Student: The target is a NIPSNAP domain-containing protein from Actinomycetota: MLEMGFFRVREAKVDDLRSWMKEIEDREGEVLETFRNEGTRHERAFLLEGSDGPVLVYVMEVDDPEKARRAYADSKLPIDAEHRRVMGEVLVGGAEAEELLNISARRER

The starting nanobody is: QVQLQESGGGLVQPGGSLRLSCAASGSISSIENMGWYRQAPGKQRELVAAINDSGGADYADSVKGRFTISRDNAKNTVYLQMNSLKPEDTAVYYCTALDDYWPNAYWGQGTQVTVSS

This is the structural model for those sequences.
């Protein structure tokens, strides 16, 4: 399933967010362990710069969104604890987005 | 699941004060940011204030110096002290809680704040 999140970023913390995203990319082995625990298949993150301030857009492909959220919340992996701490410092809230279209060419079994 | 229960809205005169409260319950262990947004009729929902679990706070420019956000981590409750209220502060105020990993924010049902003479 494709899941999307839209988060407002503290303007003063944008460089911290960029640095963190680069660091987790360099720690791919730990990220893949998190993915295994969550049933996550793909993760992408984008930073949008706009007149109303920066927005982080997450796109995630997960097998079961409820299970993935529980696995993350219960995780004792150091990278997941660091991720929670960093996101708590850099994000300020949700941003609203209207989904206009959701079409899939093939359903997974 | 996370449930958010707001209280404290109402009618107040210009220059008056209100204190909003929002209690979080449910699966709250992944909630690190809480805050307040507001929406006036015909306008987009806008950030008012946010606070992380370490007490770091952020405010919209329009409310800075008049509003104070605070958090009681033991009660999983966030507060918004609103002083020197203006007619422009009239809106539905929404409590929010942010899942620190998962892509959705949780929202309360909203509480009306009306500033009118």
């Amino acid at each position: 399933m494709l899941e999307m999140g839209f988060f407002r970023v503290r303007e003063a913390k944008v460089d911290d967010l960029r640095s963190w995203m680069k660091e987790i990319e360099d720690r791919e082995g730990e990220v893949l362990e998190t993915f295994r625990n969550e049933g996550t298949r793909h993760e992408r993150a984008f930073l949008l710069e706009g007149s109303d301030g920066p927005v982080l857009v997450y796109v995630m492909e997960v097998d079961d969104p409820e299970k993935a959220r529980r696995a993350y919340a219960d995780s004792k992996l150091p990278i997941d604890a660091e991720h929670r701490r960093v996101m708590g410092e850099v994000l300020v809230g949700g941003a609203e987005a209207e989904e206009l279209l959701n079409i899939s060419a093939r359903r997974e079994r | 699941q996370v449930q958010l229960q707001e209280s404290g809205g109402g009618l107040v005169q210009p220059g008056g004060s209100l204190r909003l409260s929002c209690a979080a319950s449910g699966s709250i262990s992944s909630i690190e940011n809480m805050g307040w947004y507001r929406q006036a009729p015909g306008k987009q929902r806008e950030l008012v204030a946010a606070i992380n679990d370490s007490g770091g706070a952020d405010y919209a420019d329009s409310v800075k110096g008049r509003f104070t956000i605070s958090r009681d981590n033991a009660k999983n409750t966030v507060y918004l002290q609103m002083n020197s209220l203006k007619p422009e502060d009239t809106a539905v105020y929404y409590c929010t809680a942010l899942d620190d990993y998962w892509p959705n924010a949780y929202w309360g049902q909203g509480t009306q704040v009306t500033v009118s003479s």

Tutor: Every structure and binding outcome here is a computer prediction, not a measurement.

Student: Numbering sequentially along each chain, what does L98S/D100S/Y101N/P103E do in the nanobody's CDR3?

Tutor: It is predicted to diminish binding. It makes the loop more polar, but neither this design nor the starting one has a reliable pose, so no contacts explain the drop. The starting sequence remains the template, the best design so far, on which the next substitutions are made.

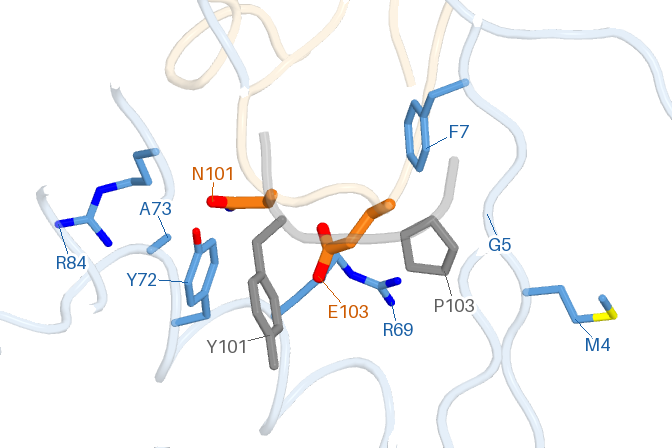
Y101N and P103E near target F7, R69, Y72 and R84, with old side chains gray, new ones orange and target residues blue. Each close-up shows one of several predicted models, with close polar atoms joined by dashes; the text goes by what most predictions agree on, which may be fewer bonds.

Student: What about N52Y, in CDR2?

Tutor: That is predicted to boost binding. With asparagine there is no dependable pose, whereas Y52 settles against the target's R10 and V92. A broad aromatic ring can lie along an arginine and cover a valine, which may help anchor the nanobody. N52Y enters the template.

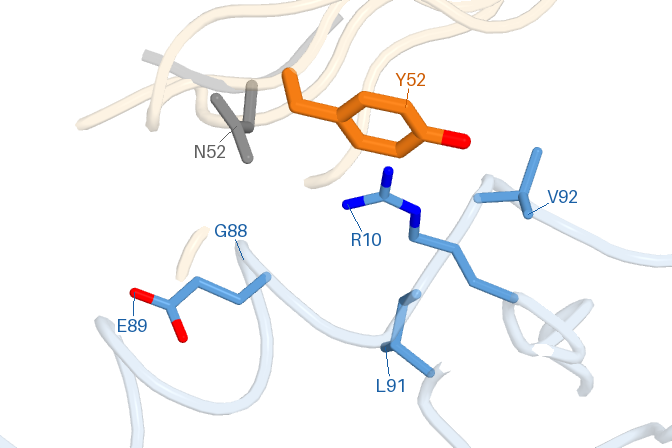
N52Y with target R10, G88, L91 and V92.

Student: And L98F, in CDR3?

Tutor: Predicted binding diminishes sharply. The template's L98 rests on a hydrophobic patch formed by target F7, L91 and G93, and with phenylalanine the pose becomes uncertain. Both side chains are nonpolar, so the rigid ring may fit poorly with the loop as it stands, though no contacts show this. The template keeps L98.

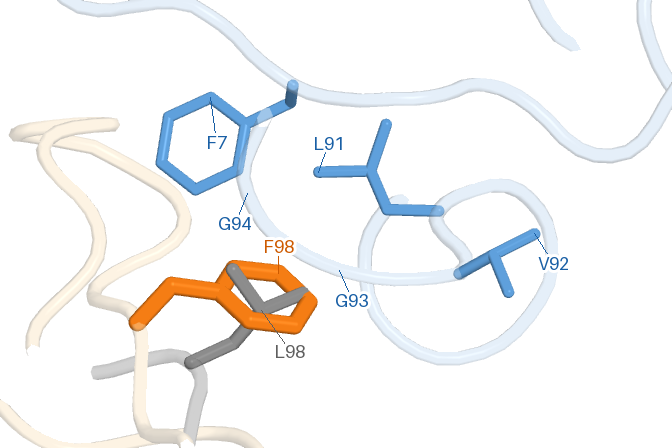
L98F beside target F7, L91, V92 and G93.

Student: How does Y101T fare, also in CDR3?

Tutor: Binding is predicted to stay about the same. Y101 lies against target A68, R69 and Y72, while the smaller threonine touches A73 instead, and the nanobody's D99 loses its salt bridge to R69. Apparently neither the ring nor that bridge is essential. The template is unchanged.

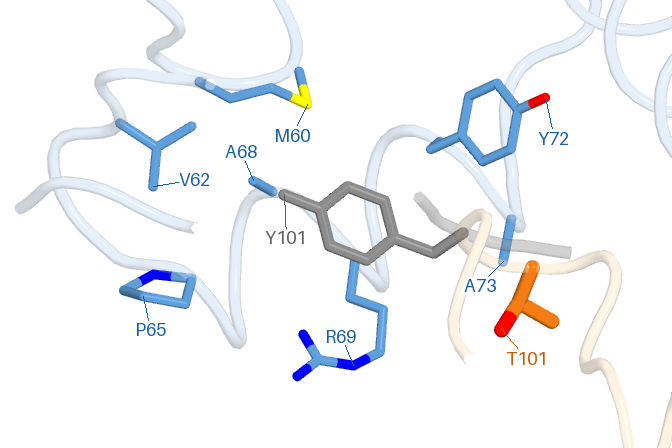
Y101T with target A68, R69, Y72 and A73.

Student: What happens with Y52A/L98F/D100V/Y101T?

Tutor: The combination is predicted to diminish binding, and it has no trustworthy pose. It removes the ring that meets target R10 and V92, replaces the aspartate lying against target R84, and repeats the previous two substitutions. The loss can't be assigned to any one of them, and none is kept.

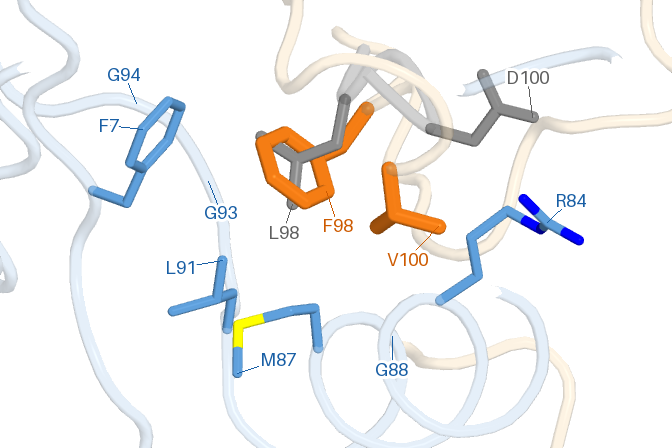
L98F and D100V near target F7, R84, M87 and L91.

Student: And just L98F/Y101T?

Tutor: This pair is also predicted to diminish binding. The nanobody's Y52 and D100 are intact, yet the model can't place it with any certainty. Shrinking residue 101 is apparently not enough to accommodate F98, so the template stands.

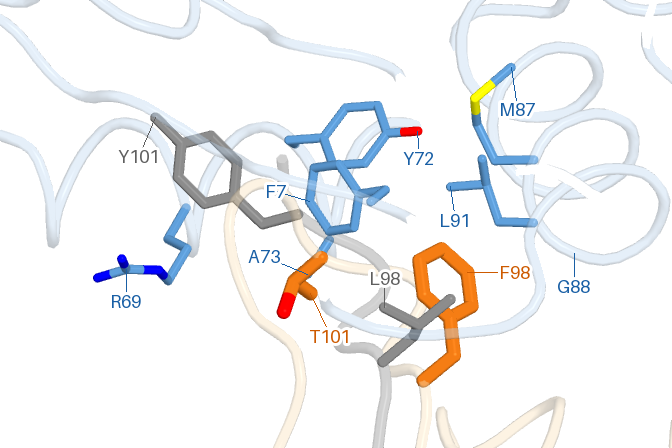
L98F and Y101T with target F7, R69, Y72 and L91.

Student: What does Y52W/D58S/T96I/N104P do?

Tutor: It is predicted to diminish binding greatly, leaving no reliable pose. In the template, two CDR2 residues hold target R10: Y52 by packing and D58 by a salt bridge. Tryptophan is bulkier than tyrosine, and serine has no charge. In CDR3, T96 only grazes target G94 and N104 only grazes F7 and R69, but a proline could reshape the loop. Any of these might contribute, and all are dropped.

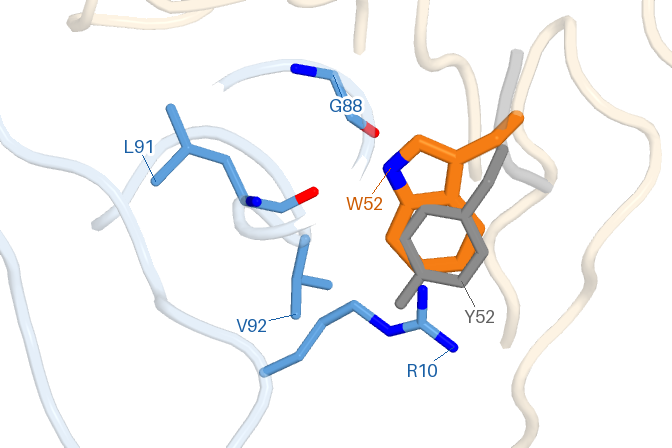
Y52W near target R10, L91 and V92, with the variant laid onto the template's pose.

Student: How about E32N/G56E, in CDR1 and CDR2?

Tutor: Together they are predicted to boost binding. G56 has no lasting contact with the target, whereas E56 forms a salt bridge to R10, giving that arginine a second acidic partner. E32 skims target R84, M87 and G88, and N32 still skims R84 and G88. The new bridge is a plausible reason for the gain, though the two substitutions aren't tested apart. Both join the template.

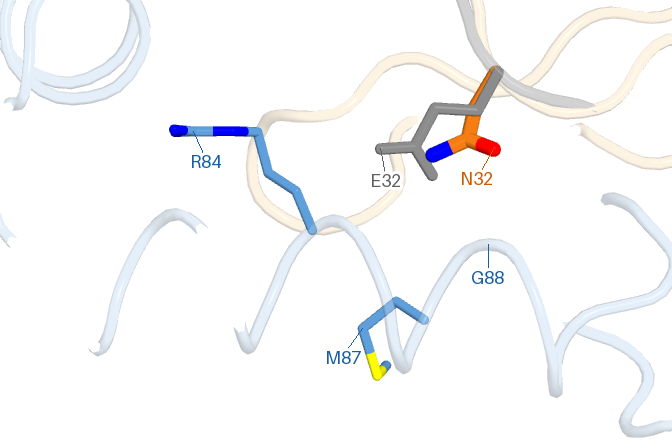
E32N beside target R84, M87 and G88.

Student: What comes of D58Y/Y101V?

Tutor: Predicted binding diminishes. The nanobody's residue 58 gives up its salt bridge to target R10 and leans on V92 instead. V101 leaves the A68, R69 and Y72 site for the target's Y58, H83 and M87. The nanobody's N32 and W102 gain packing on target G88 and R69 respectively, but its N33 loses a hydrogen bond to the G88 backbone. Perhaps the new packing doesn't repay the lost polar bonds. The template stays as it is.

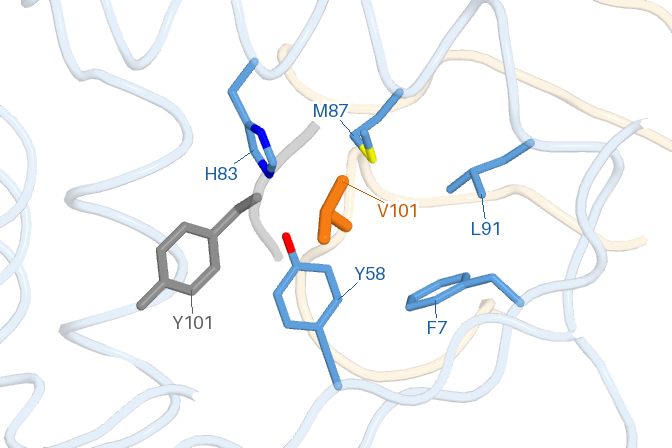
Y101V with target F7, Y58, H83 and M87, with the old binder laid onto the new pose.

Student: And D58K/L98P/D100G/Y106F?

Tutor: That set is predicted to diminish binding severely, and no convincing pose remains. Lysine puts a positive charge where the nanobody's D58 pairs with target R10. In CDR3, proline replaces the leucine on the hydrophobic patch, glycine removes the side chain against target R84, and phenylalanine lacks the hydroxyl with which Y106 can hydrogen bond to target R69. Each is a possible cost, and none carries forward.

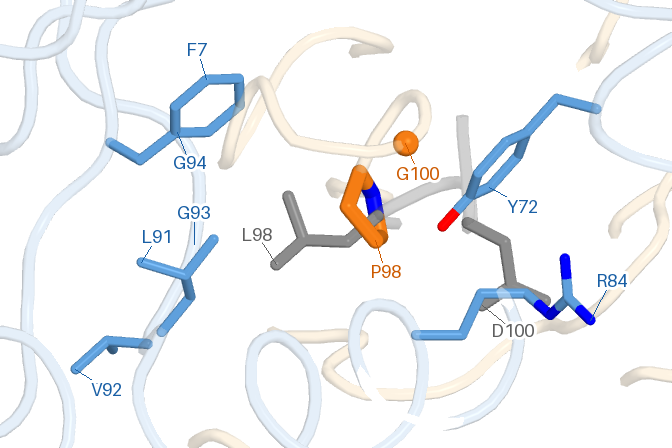
L98P and D100G near target F7, R84 and L91, with the variant laid onto the template's pose.

Student: What does A105Q do in CDR3?

Tutor: It leaves predicted binding essentially unchanged. Alanine only brushes target F7 and G94, while the longer glutamine lies on G93 and hydrogen bonds to the G94 backbone. Elsewhere, the nanobody's N32 gains packing on target G88, and its D53 gains a backbone hydrogen bond to target E89 but sits near that like charge. Its R45 loses a salt bridge to target E96, and its W107 leaves G94. Gains and losses seem to cancel, and the template keeps A105.

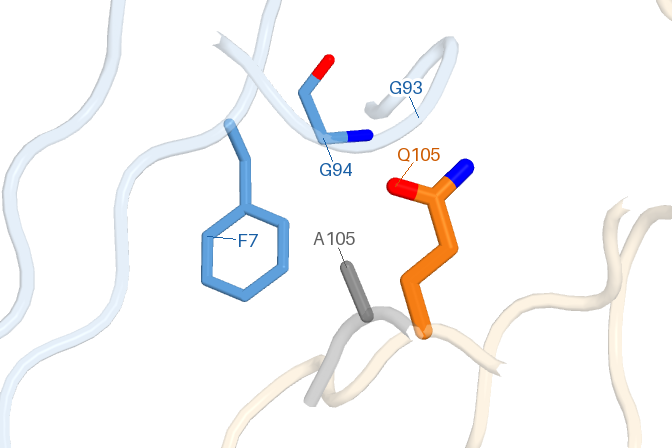
A105Q with target F7, G93 and G94.

Student: What about N32V/Y52Q?

Tutor: Binding is predicted to diminish, and the pose is no longer dependable. The nanobody's N32 has only slight contact with target R84 and G88, while its Y52 presses on R10 and V92. Losing the ring is therefore the likelier cause, although valine may contribute. Neither is retained.

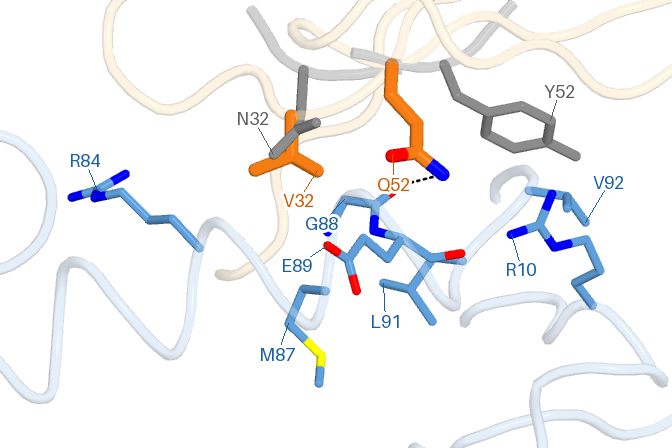
Y52Q and N32V near target R10, R84, G88 and V92.

Student: How does L98F/D100W/Y101T/A105Q fare?

Tutor: It is predicted to boost binding greatly. The pose shifts, and where D100 meets only target R84, W100 nestles among the target's F7, Y58, H83, M87 and L91 and hydrogen bonds to Y72. Tryptophan suits such a site, with a large nonpolar face and one NH to donate. F98 keeps leucine's contacts and adds target V92. T101 trades tyrosine's packing for target A73 and R84, plus a backbone hydrogen bond to R69, and Q105 bonds to the G94 backbone.

The nanobody's other loops adjust too. E56 gains a salt bridge to target K13, N32 settles on G88, N33 moves its hydrogen bond from the G88 backbone to that of V92, and Y52 lets go of V92.

Student: Why would F98 be tolerated here?

Tutor: Possibly the shifted pose makes room for it. W100 is the only substitution not seen before, so it is a tempting explanation, but it is never tested alone. All four enter the template together.

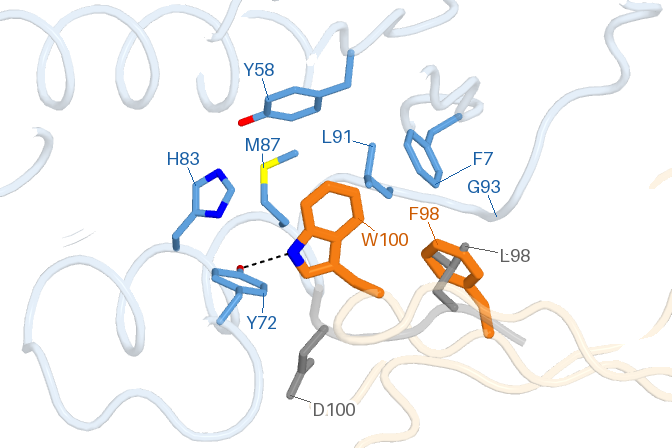
D100W and L98F with target F7, Y58, Y72, H83, M87 and L91.

Student: What does D58P/F98S do?

Tutor: Predicted binding diminishes steeply, with no reliable pose left. Proline can't make the nanobody's D58 salt bridge to target R10, and serine is too small and polar to replace F98 over target F7, L91, V92 and G93. Both ends of the interface lose something, so their shares are unknown. The template holds.

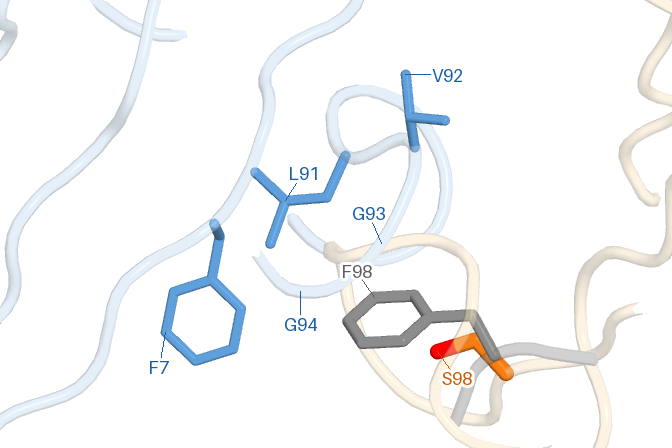
F98S near target F7, L91, V92 and G93, with the variant laid onto the template's pose.

Student: And Y52V/T101D?

Tutor: This is predicted to diminish binding markedly. Y52 lies firmly on target R10, but valine makes only glancing contact with R10, G88 and L91. D101 keeps threonine's contact with target R84, without forming a salt bridge, and loses A73 and the backbone bond to R69. The nanobody's F98 also slips off target V92. New packing by its N33 on V92 and its D58 on R10 apparently can't compensate, and the pair is discarded.

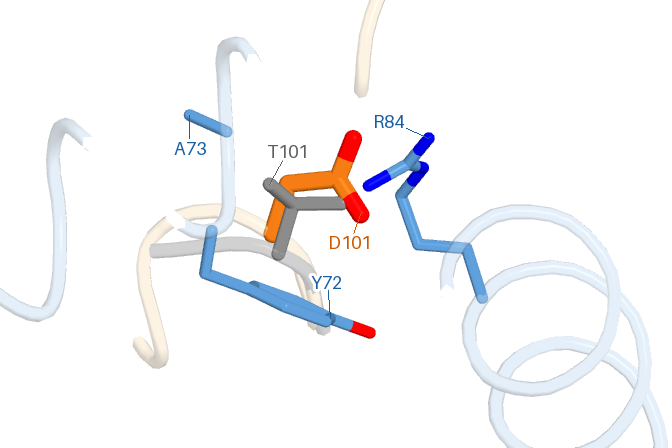
T101D with target Y72, A73 and R84.

Student: What about Y52R?

Tutor: A large drop in binding is predicted. Like tyrosine, R52 lies against target R10, and it adds a salt bridge to E89 and a hydrogen bond to the G88 backbone. However, it puts two positive charges side by side, and the pose shifts. The nanobody's E56 loses target K13 and approaches the negative E89, while its N32 and F98 lose G88 and V92 respectively. Its W102 and Q105 gain packing on target M60 and G94, but repulsion and displacement probably outweigh the additions. Y52 stays.

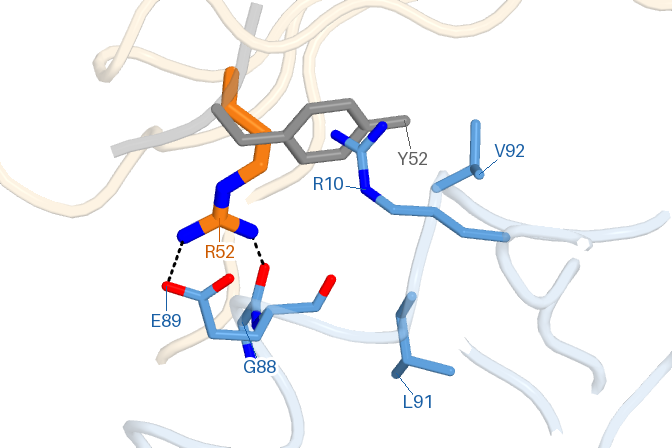
Y52R with target R10, G88, E89 and V92.

Student: Which design is best overall?

Tutor: The one carrying E32N/N52Y/G56E/L98F/D100W/Y101T/A105Q. It has a confidently modelled interface and is predicted to bind far better than the start. Its sequence is: QVQLQESGGGLVQPGGSLRLSCAASGSISSINNMGWYRQAPGKQRELVAAIYDSGEADYADSVKGRFTISRDNAKNTVYLQMNSLKPEDTAVYYCTAFDWTWPNQYWGQGTQVTVSS

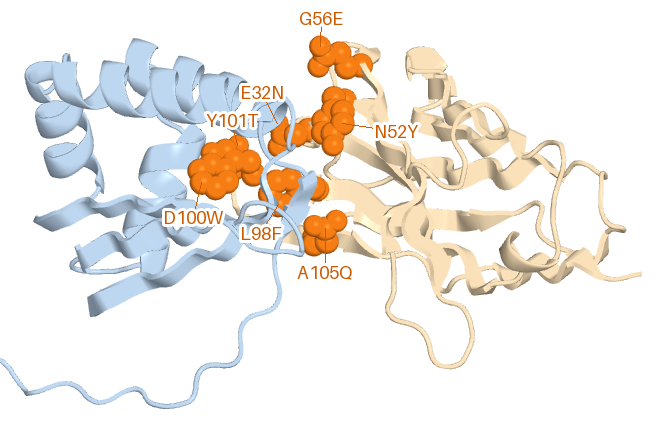
The final complex, with the target pale blue, the nanobody pale orange and the side chains that differ from the start as orange spheres.

Student: So what does this target want from a binder?

Tutor: The predictions favor two main anchors. At the target's basic loop, they favor a tyrosine at nanobody position 52 against R10, with acidic residues at 56 and 58 pairing with R10 and, for 56, K13. At the hydrophobic site around target F7, M87 and L91, they favor tryptophan at nanobody position 100 and phenylalanine at 98, as a set with T101 and Q105.

Around these, the nanobody's T101 and W102 meet the target helix carrying R69 and A73, its P103 rests on F7, and its N32 on G88. Polar amides at 33 and 105 bond to the target backbone at L91, V92 and G94.

The predictions disfavor a positive charge beside target R10, and F98 without its accompanying substitutions. Every design that replaces the nanobody's Y52 or D58, or puts serine or proline at 98, is also predicted to bind less well, though most of those carry other changes too.